# Reading a minibinder's interface with a HicB family protein

A tyrosine sits on a strand of this HicB family protein from Dyella, with hydrophobic side chains and several acidic ones nearby. That surface and an adjoining loop are the target of a 64-residue helical minibinder.

Target sequence: MNLWAVMAVGEGFAHLEGTASFELYGVVSAADAHAALDKAIDLAVQRWPEIAQGREGAGAMIHAEEVNEITMTPGMEVDVVDVSWV

Starting binder: SKVFEQIPNAFLASLSPEEFSKFVAELEKELKKRGYSEKEIAKILVELILLYMKVSRQARLAAQ

Predicted starting complex, target first:
């Protein structure tokens, strides 16, 4: 299992009284980049249910901007995400 | 974290990924020397990595 830095962007989500984008940043343990992205998204949805709620209606999407392997870790398992609405 | 309060965002944004990797390795050594536990070190380093990702992205966007 390797550690991954994940950056993704959600666009077209219903949030508050409008449509918004969010930035997703994660540091997660995963076997590969695809698994890392999926895990970061799953963790974000678990921690912020409003992301799942905001997918109501057409047009909501999440896309990866960067998924990079981290080789400079303290050797502990890490699964952390943060979300910032834009 | 109080560690991040001593590290300017502009400094972090100026680091290449290779320079950032070295900075993290040096910080890990210093935290171990000061007696921080593995859990405390992991929390500090994860917060630093997340901050670096945010500030480096903002710098890239500003340069467009």
């Amino acid at each position: 299992m390797n550690l991954w830095a994940v950056m993704a962007v959600g666009e077209g989500f219903a949030h508050l009284e409008g449509t918004a984008s969010f930035e997703l940043y994660g540091v997660v343990s995963a076997a590969d980049a695809h698994a890392a992205l999926d895990k970061a998204i799953d963790l974000a949805v678990q921690r912020w249910p409003e992301i799942a709620q905001g997918r109501e209606g057409a047009g909501a999407m999440i896309h990866a901007e960067e998924v990079n392997e981290i080789t400079m870790t303290p050797g502990m398992e890490v699964d952390v995400v943060d979300v910032s609405w834009v | 974290s109080k560690v991040f309060e001593q590290i300017p965002n502009a400094f972090l944004a100026s680091l290449s990924p290779e320079e950032f990797s070295k900075f993290v390795a040096e910080l890990e050594k210093e935290l171990k020397k000061r007696g921080y536990s593995e859990k405390e070190i992991a929390k500090i380093l994860v917060e630093l990595i997340l901050l670096y990702m945010k500030v480096s992205r903002q710098a890239r966007l500003a340069a467009q």

Every structure and binding effect here is predicted by computer, and none has been measured in a lab.

The binder meets the target mainly through its fourth helix. Its V46, I49, L50 and M53 cover a patch that includes target A5, Y25, V27 and I70, while its K54, R57 and R60 pair with acidic target residues. Each candidate adds substitutions to the best design so far and is compared with it. Substitutions always refer to the binder.

## S21Q/A42G

How would a binder carrying S21Q/A42G fare against the starting design?

Prediction: Likely better. In helix 4, A42 rests against target M76, whereas glycine only skims the target's P74–M76 loop. Binder L45 and V46 now reach M76 and binder E28 meets target T73, although V46 leaves target V78 and V80. Removing a methyl group may let the loop settle differently. Position 21, in helix 3, makes no lasting contact either way, but its contribution cannot be excluded. Both substitutions carry forward.

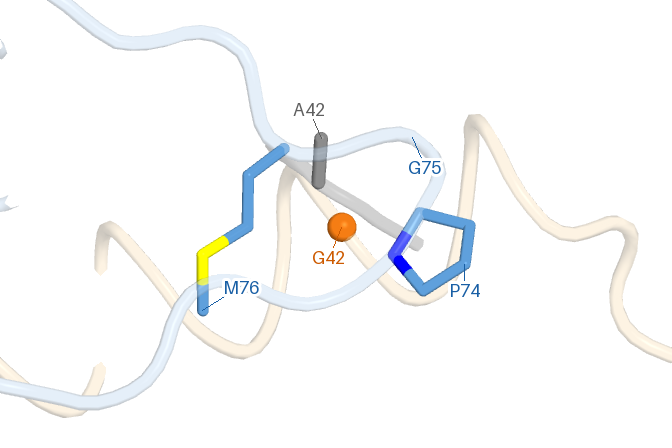
A42G beside target P74, G75 and M76, with the old side chain in gray, the new in orange and target residues in blue. Each close-up shows one of several predicted models, with close polar atoms joined by dashes; some don't hold up in repeat predictions, and the text doesn't count them.

## G42V/V46S/L50S/M53V

Is G42V/V46S/L50S/M53V a gain, a loss or neutral for binding?

Prediction: A large loss. The candidate has no reliable modelled position on the target. Beforehand, V46 touches target V27 and M76, L50 lies across target Y25–V27, and M53 meets target A5 and Y25. Two small polar serines and a shorter residue at 53 probably remove much of this hydrophobic face.

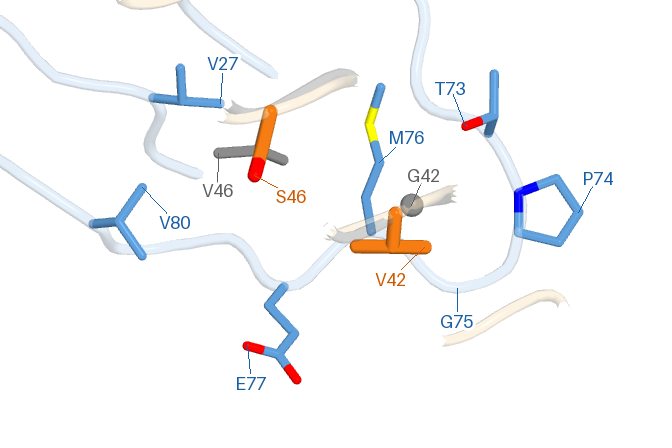
V46S and G42V laid onto the earlier design's pose, near target V27, M76 and V80.

## E38F/L50S

Can E38F/L50S be regarded as beneficial for engaging the target?

Prediction: No, it is highly detrimental. E38, early in helix 4, ordinarily touches target P74, and L50 covers target Y25–V27. With both replaced, no dependable complex emerges. L50S recurs here, which suggests that serine is too small and polar for that strand.

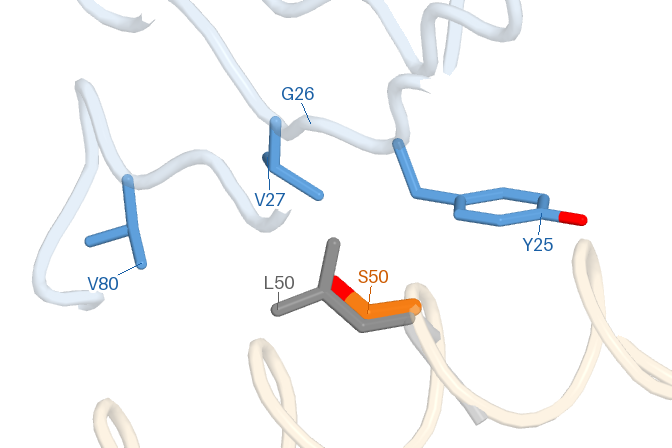
L50S with target Y25, G26, V27 and V80.

## E28K/M53I

Does E28K/M53I weaken or strengthen the association?

Prediction: It weakens it. Position 28 in helix 3 still touches target T73, and I53 keeps target A5 and Y25 while adding M7. These contacts do not explain the decline. Either the charge reversal or the stiffer, branched isoleucine could be responsible.

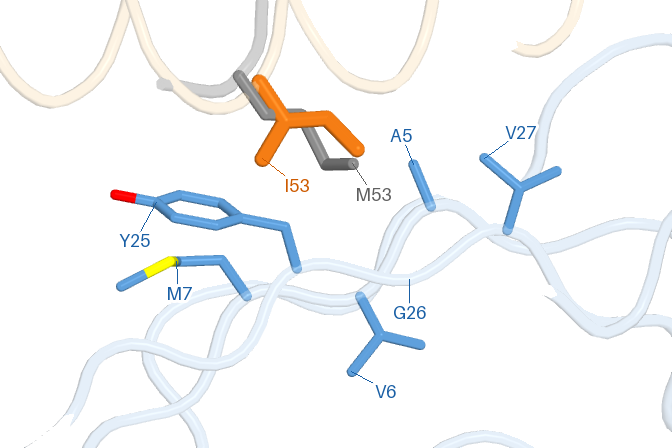
M53I among target A5, M7 and Y25.

## K39M/K43Y/L45K/V46A

If K39M/K43Y/L45K/V46A were the only difference, would binding stay the same?

Prediction: No, it would fall sharply. L45 sits against target M76, but lysine merely grazes that loop. A46 meets target E77 and V80 in place of V27 and M76, and binder I49 loses target I70. Positions 39 and 43 have little contact before or after, so the reduced hydrophobic bulk at 45 and 46 is the likelier cause.

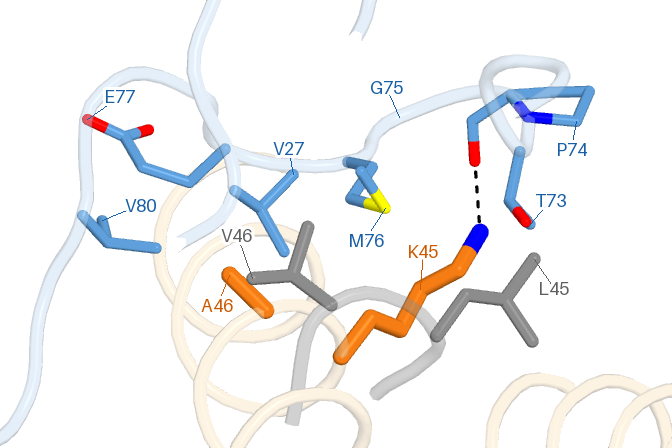
V46A and L45K with target V27, M76, E77 and V80.

## P17R/A25E/K39S/K54R

What is the net effect of P17R/A25E/K39S/K54R on binding?

Prediction: Essentially none. R17 in helix 3 adds a salt bridge to target E66, and R54 preserves lysine's contacts with target Y25 and D82. Binder positions 25 and 39 stay peripheral. An extra charge pair need not help, perhaps because forming it means giving up contact with water. These substitutions are not kept.

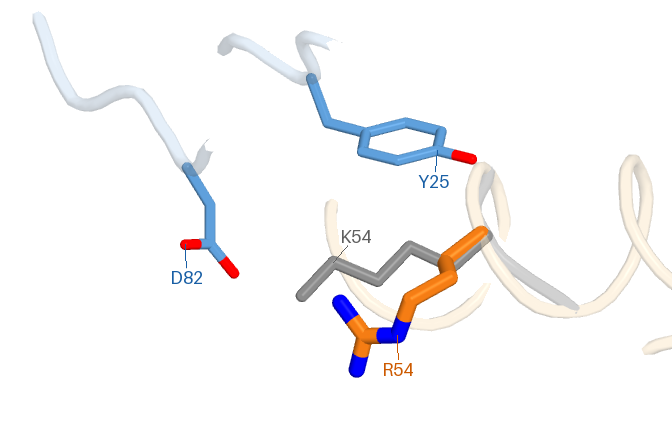
K54R beside target Y25 and D82.

## K39E/K54R

How would K39E/K54R fare relative to the best design so far?

Prediction: Likely worse. R54 retains target Y25 and D82 and adds a hydrogen bond to S84, while position 39 still just brushes target G75. The contacts offer no clear cause. One possibility is that E39 brings unwelcome negative charge near the loop bearing target E77.

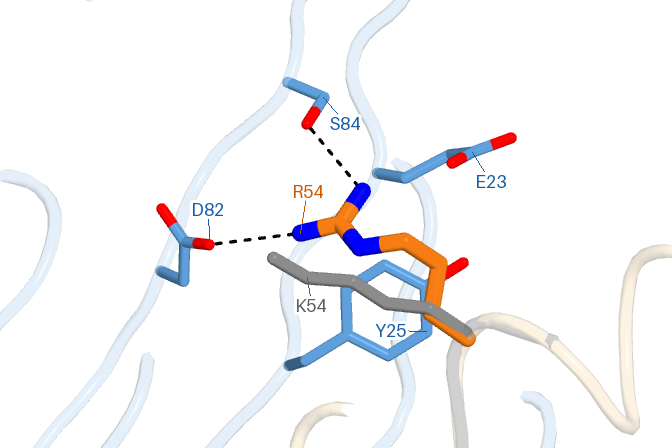
K54R with target E23, Y25, D82 and S84.

## M53I/R57M

Does M53I/R57M count as a gain, a loss or neutral?

Prediction: A loss. M57 keeps arginine's packing against target M7, E23 and E65 and adds Y25, but cannot form its salt bridges to the two glutamates. I53 again picks up target M7, while binder V46 loses target V27. The missing charge pairs may matter, though M53I also appears in an earlier weaker candidate.

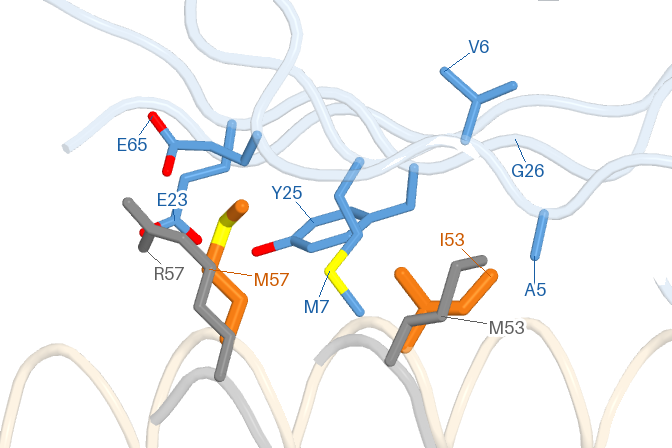
R57M and M53I with target A5, M7, E23, Y25 and E65.

## E38W/L45K/I49V/R57K

Does E38W/L45K/I49V/R57K help the binder engage its target?

Prediction: No, it does considerable harm. The original residues span the site: E38 on target P74, L45 on M76, I49 on V27 and I70, and R57 on M7, E23 and E65. The candidate cannot be placed with confidence, so the damage is hard to assign, although L45K again puts a charge at a hydrophobic contact.

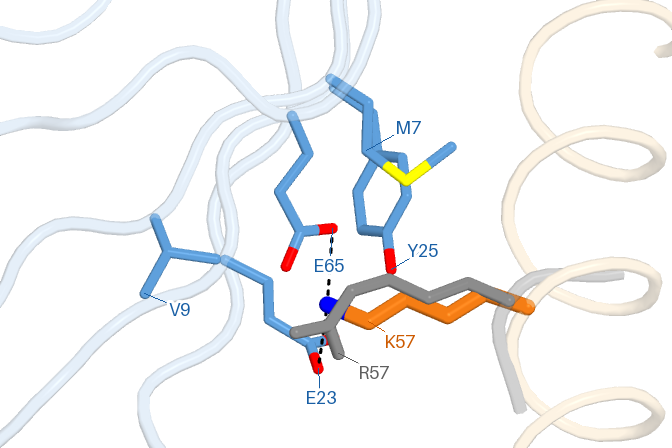
R57K with target M7, E23 and E65.

## I49S/R57K

Is the association stronger or weaker with I49S/R57K?

Prediction: Much weaker. K57 preserves the salt bridges to target E23 and E65. S49, however, gives up target V27 and I70 for a glancing contact with M76, which binder L45 no longer holds. A new backbone hydrogen bond between binder G42 and target E77 does not compensate. Losing isoleucine's nonpolar bulk is the most plausible explanation.

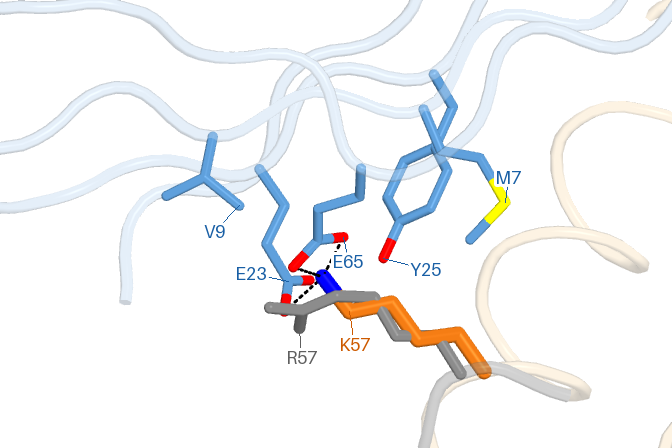
R57K beside target M7, E23, Y25 and E65.

## K39G/L50R

Would binding be unchanged with K39G/L50R?

Prediction: No, it would drop steeply. Where leucine lies snugly on target Y25–V27, arginine makes only faint contacts with Y25, V27 and V80–D82. A long charged side chain probably suits this largely nonpolar spot poorly. G39 stays marginal to the interface, though glycine could also loosen the helix.

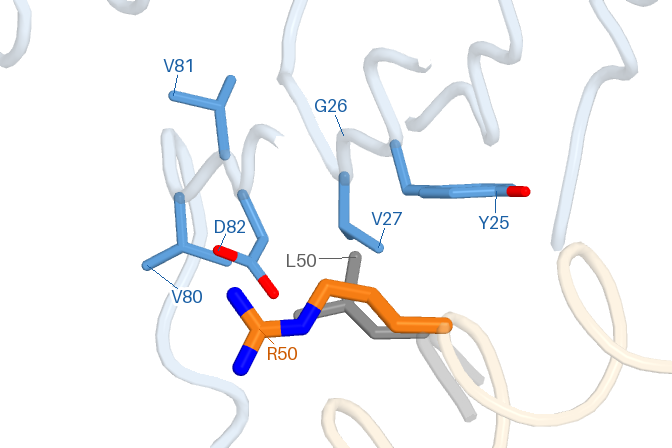
L50R with target Y25, V27, V80 and D82.

## G42Y/L45Q/V46K/M53V

What does G42Y/L45Q/V46K/M53V do to binding overall?

Prediction: It brings a large net loss. No convincing bound arrangement is found. G42, L45 and V46 normally gather around target M76, and M53 reaches target A5 and Y25. A bulky ring, an amide and a charge may together disrupt the fit against the loop, with the shorter V53 possibly adding to the cost.

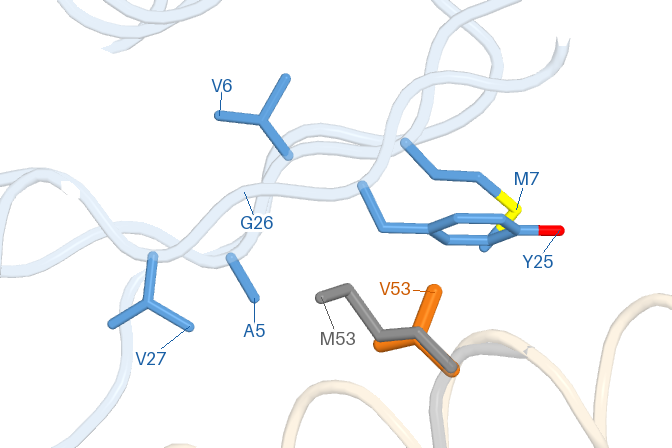
M53V laid onto the earlier design's pose, near target A5, M7 and Y25.

## E38F/I49W

Were the binder to carry E38F/I49W, how would it compare?

Prediction: Likely on par with the best design so far. W49 keeps target V27 and I70 and extends to A5 and M76, while position 38 shifts from target P74 to G75. Meanwhile binder V46 trades target M76 for E77 and V80, and binder L50 loses target V27. There seems to be room for a large hydrophobic residue, with gains and losses cancelling. Neither substitution is kept.

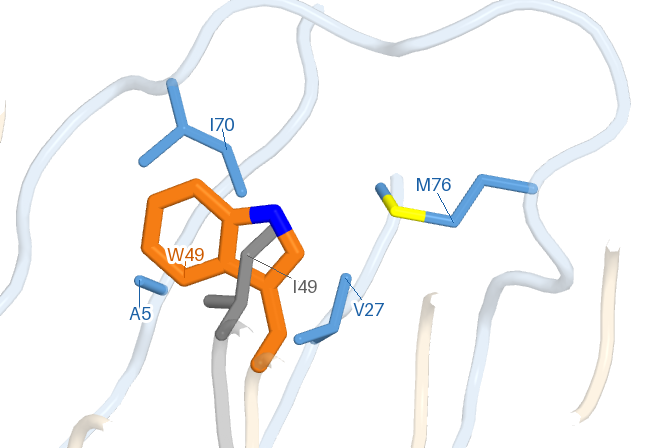
I49W among target A5, V27, I70 and M76.

## K39M/K43L/V46H/K54W

Should K39M/K43L/V46H/K54W be labelled gain, loss or neutral?

Prediction: A heavy loss. The modelled complex is too uncertain to read. K39 and K43 previously only skirt target G75, so suspicion falls on the other two changes. Histidine puts a polar ring where valine meets target V27 and M76, and tryptophan cannot replace lysine's salt bridge to target D82.

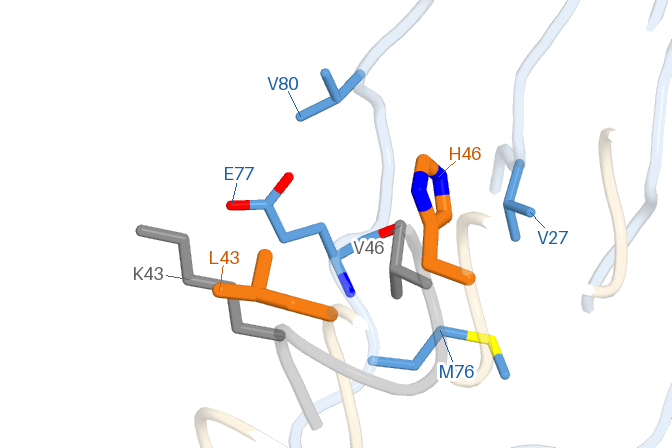
V46H and K43L with target V27, M76, E77 and V80.

## F4A/L50I/Y52R/K54R

Is F4A/L50I/Y52R/K54R beneficial for binding?

Prediction: Yes, it is. Y52 has no steady partner on the target, but R52 forms a salt bridge with target E66. R54 keeps target Y25 and D82 and hydrogen-bonds to S84. I50 narrows its contact to target Y25, while binder M53 spreads onto target V6 and M7. Position 4, in helix 1, stays off the interface. The added polar contacts plausibly help, but no substitution is tested alone. All four carry forward.

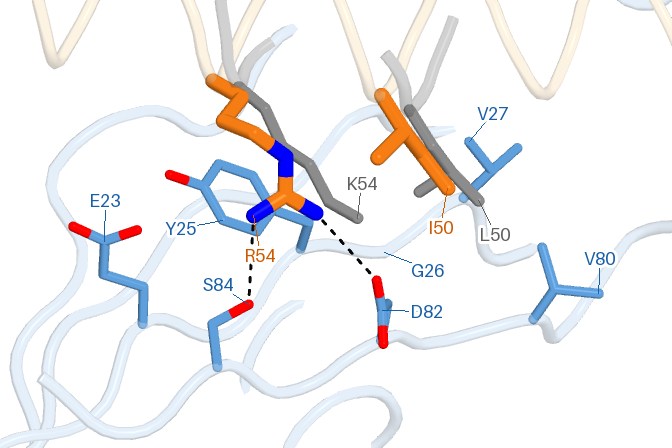
K54R and L50I with target Y25, V27, D82 and S84.

## R52Q/M53K

Does R52Q/M53K tighten or loosen the association?

Prediction: It loosens it. Q52 loses the salt bridge to target E66. K53 forms its own bridge to E66 and a hydrogen bond to target N68, but gives up methionine's packing against target V6 and M7. Moving the charge along by one position seems a poor trade for that nonpolar contact.

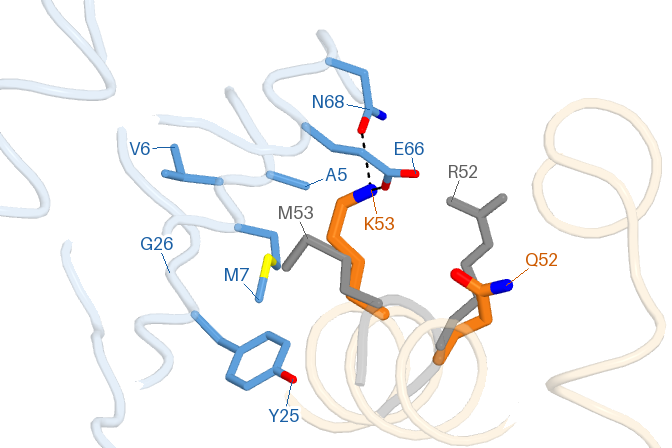
M53K and R52Q with target V6, M7, Y25, E66 and N68.

## M53F/R57W

With M53F/R57W as the only difference, would binding hold steady?

Prediction: No, it would decrease greatly. F53 touches the same target residues as methionine. W57 adds target V9 and a hydrogen bond to E23, but loses the salt bridges to E23 and E65, and binder R60 also loses its bridge to target E65. Two big rings a helical turn apart may be more than this surface comfortably accommodates.

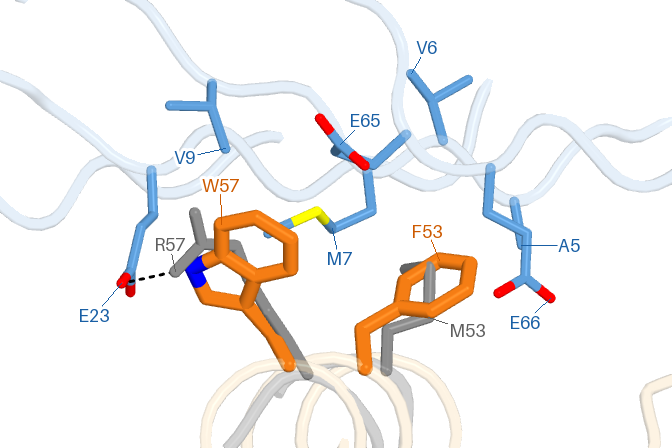
M53F and R57W with target M7, V9, E23, E65 and E66.

## V46I/R57Y

What is the net effect of introducing V46I/R57Y?

Prediction: A net gain in binding. I46 keeps target M76 and extends to E77. Y57 gives up arginine's salt bridges and lies against target M7, V9, E23 and E65, while binder R60 still pairs with E65. Position 57 therefore appears not to need a charge, and closer packing at either changed position could explain the gain. Both substitutions are kept.

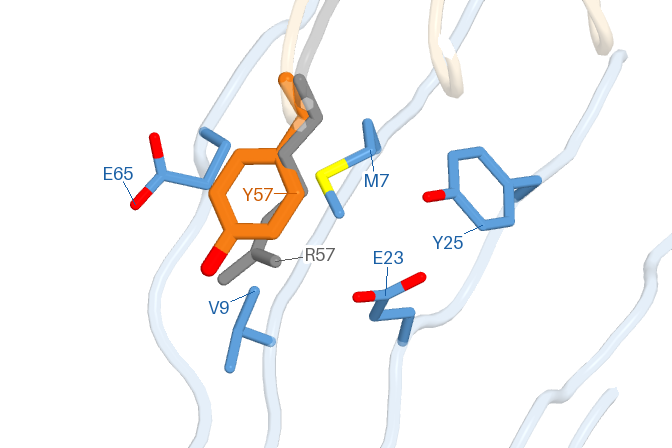
R57Y with target M7, V9, E23, Y25 and E65.

## The best design overall

The best design combines F4A/S21Q/A42G/V46I/L50I/Y52R/K54R/R57Y. It is predicted to bind far better than the start, and its interface is modelled with confidence.

Final sequence: SKVAEQIPNAFLASLSPEEFQKFVAELEKELKKRGYSEKEIGKILIELIILRMRVSYQARLAAQ

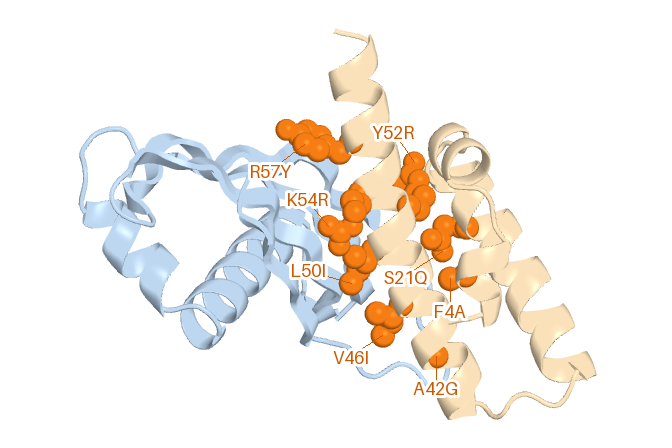
The whole final complex, with the target in pale blue, the binder in pale orange and side chains that differ from the start as orange spheres.

## What this target wants from a binder

The predictions favor a helix with a continuous hydrophobic face: L45 and I46 against target M76, I49 on target V27 and I70, I50 on target Y25, and M53 across target A5–M7 and Y25. Leucine or isoleucine suits position 50, and 49 tolerates tryptophan. Flexible methionine looks preferable at 53, since every candidate replacing it fares worse. Glycine at 42 appears to suit the neighboring target loop.

Around that face, the predictions favor positive charges that meet the target's acids: R52 with E66, R54 with D82, and R60 with E65. At 57, tyrosine lying over target M7 and V9 is an alternative to arginine.

Because substitutions come in groups, these preferences remain inferences. The most consistent warning is against small, polar or charged side chains at binder positions 45, 46, 49 and 50. The predictions also disfavor pairing phenylalanine at 53 with tryptophan at 57, and possibly an acidic residue at 39.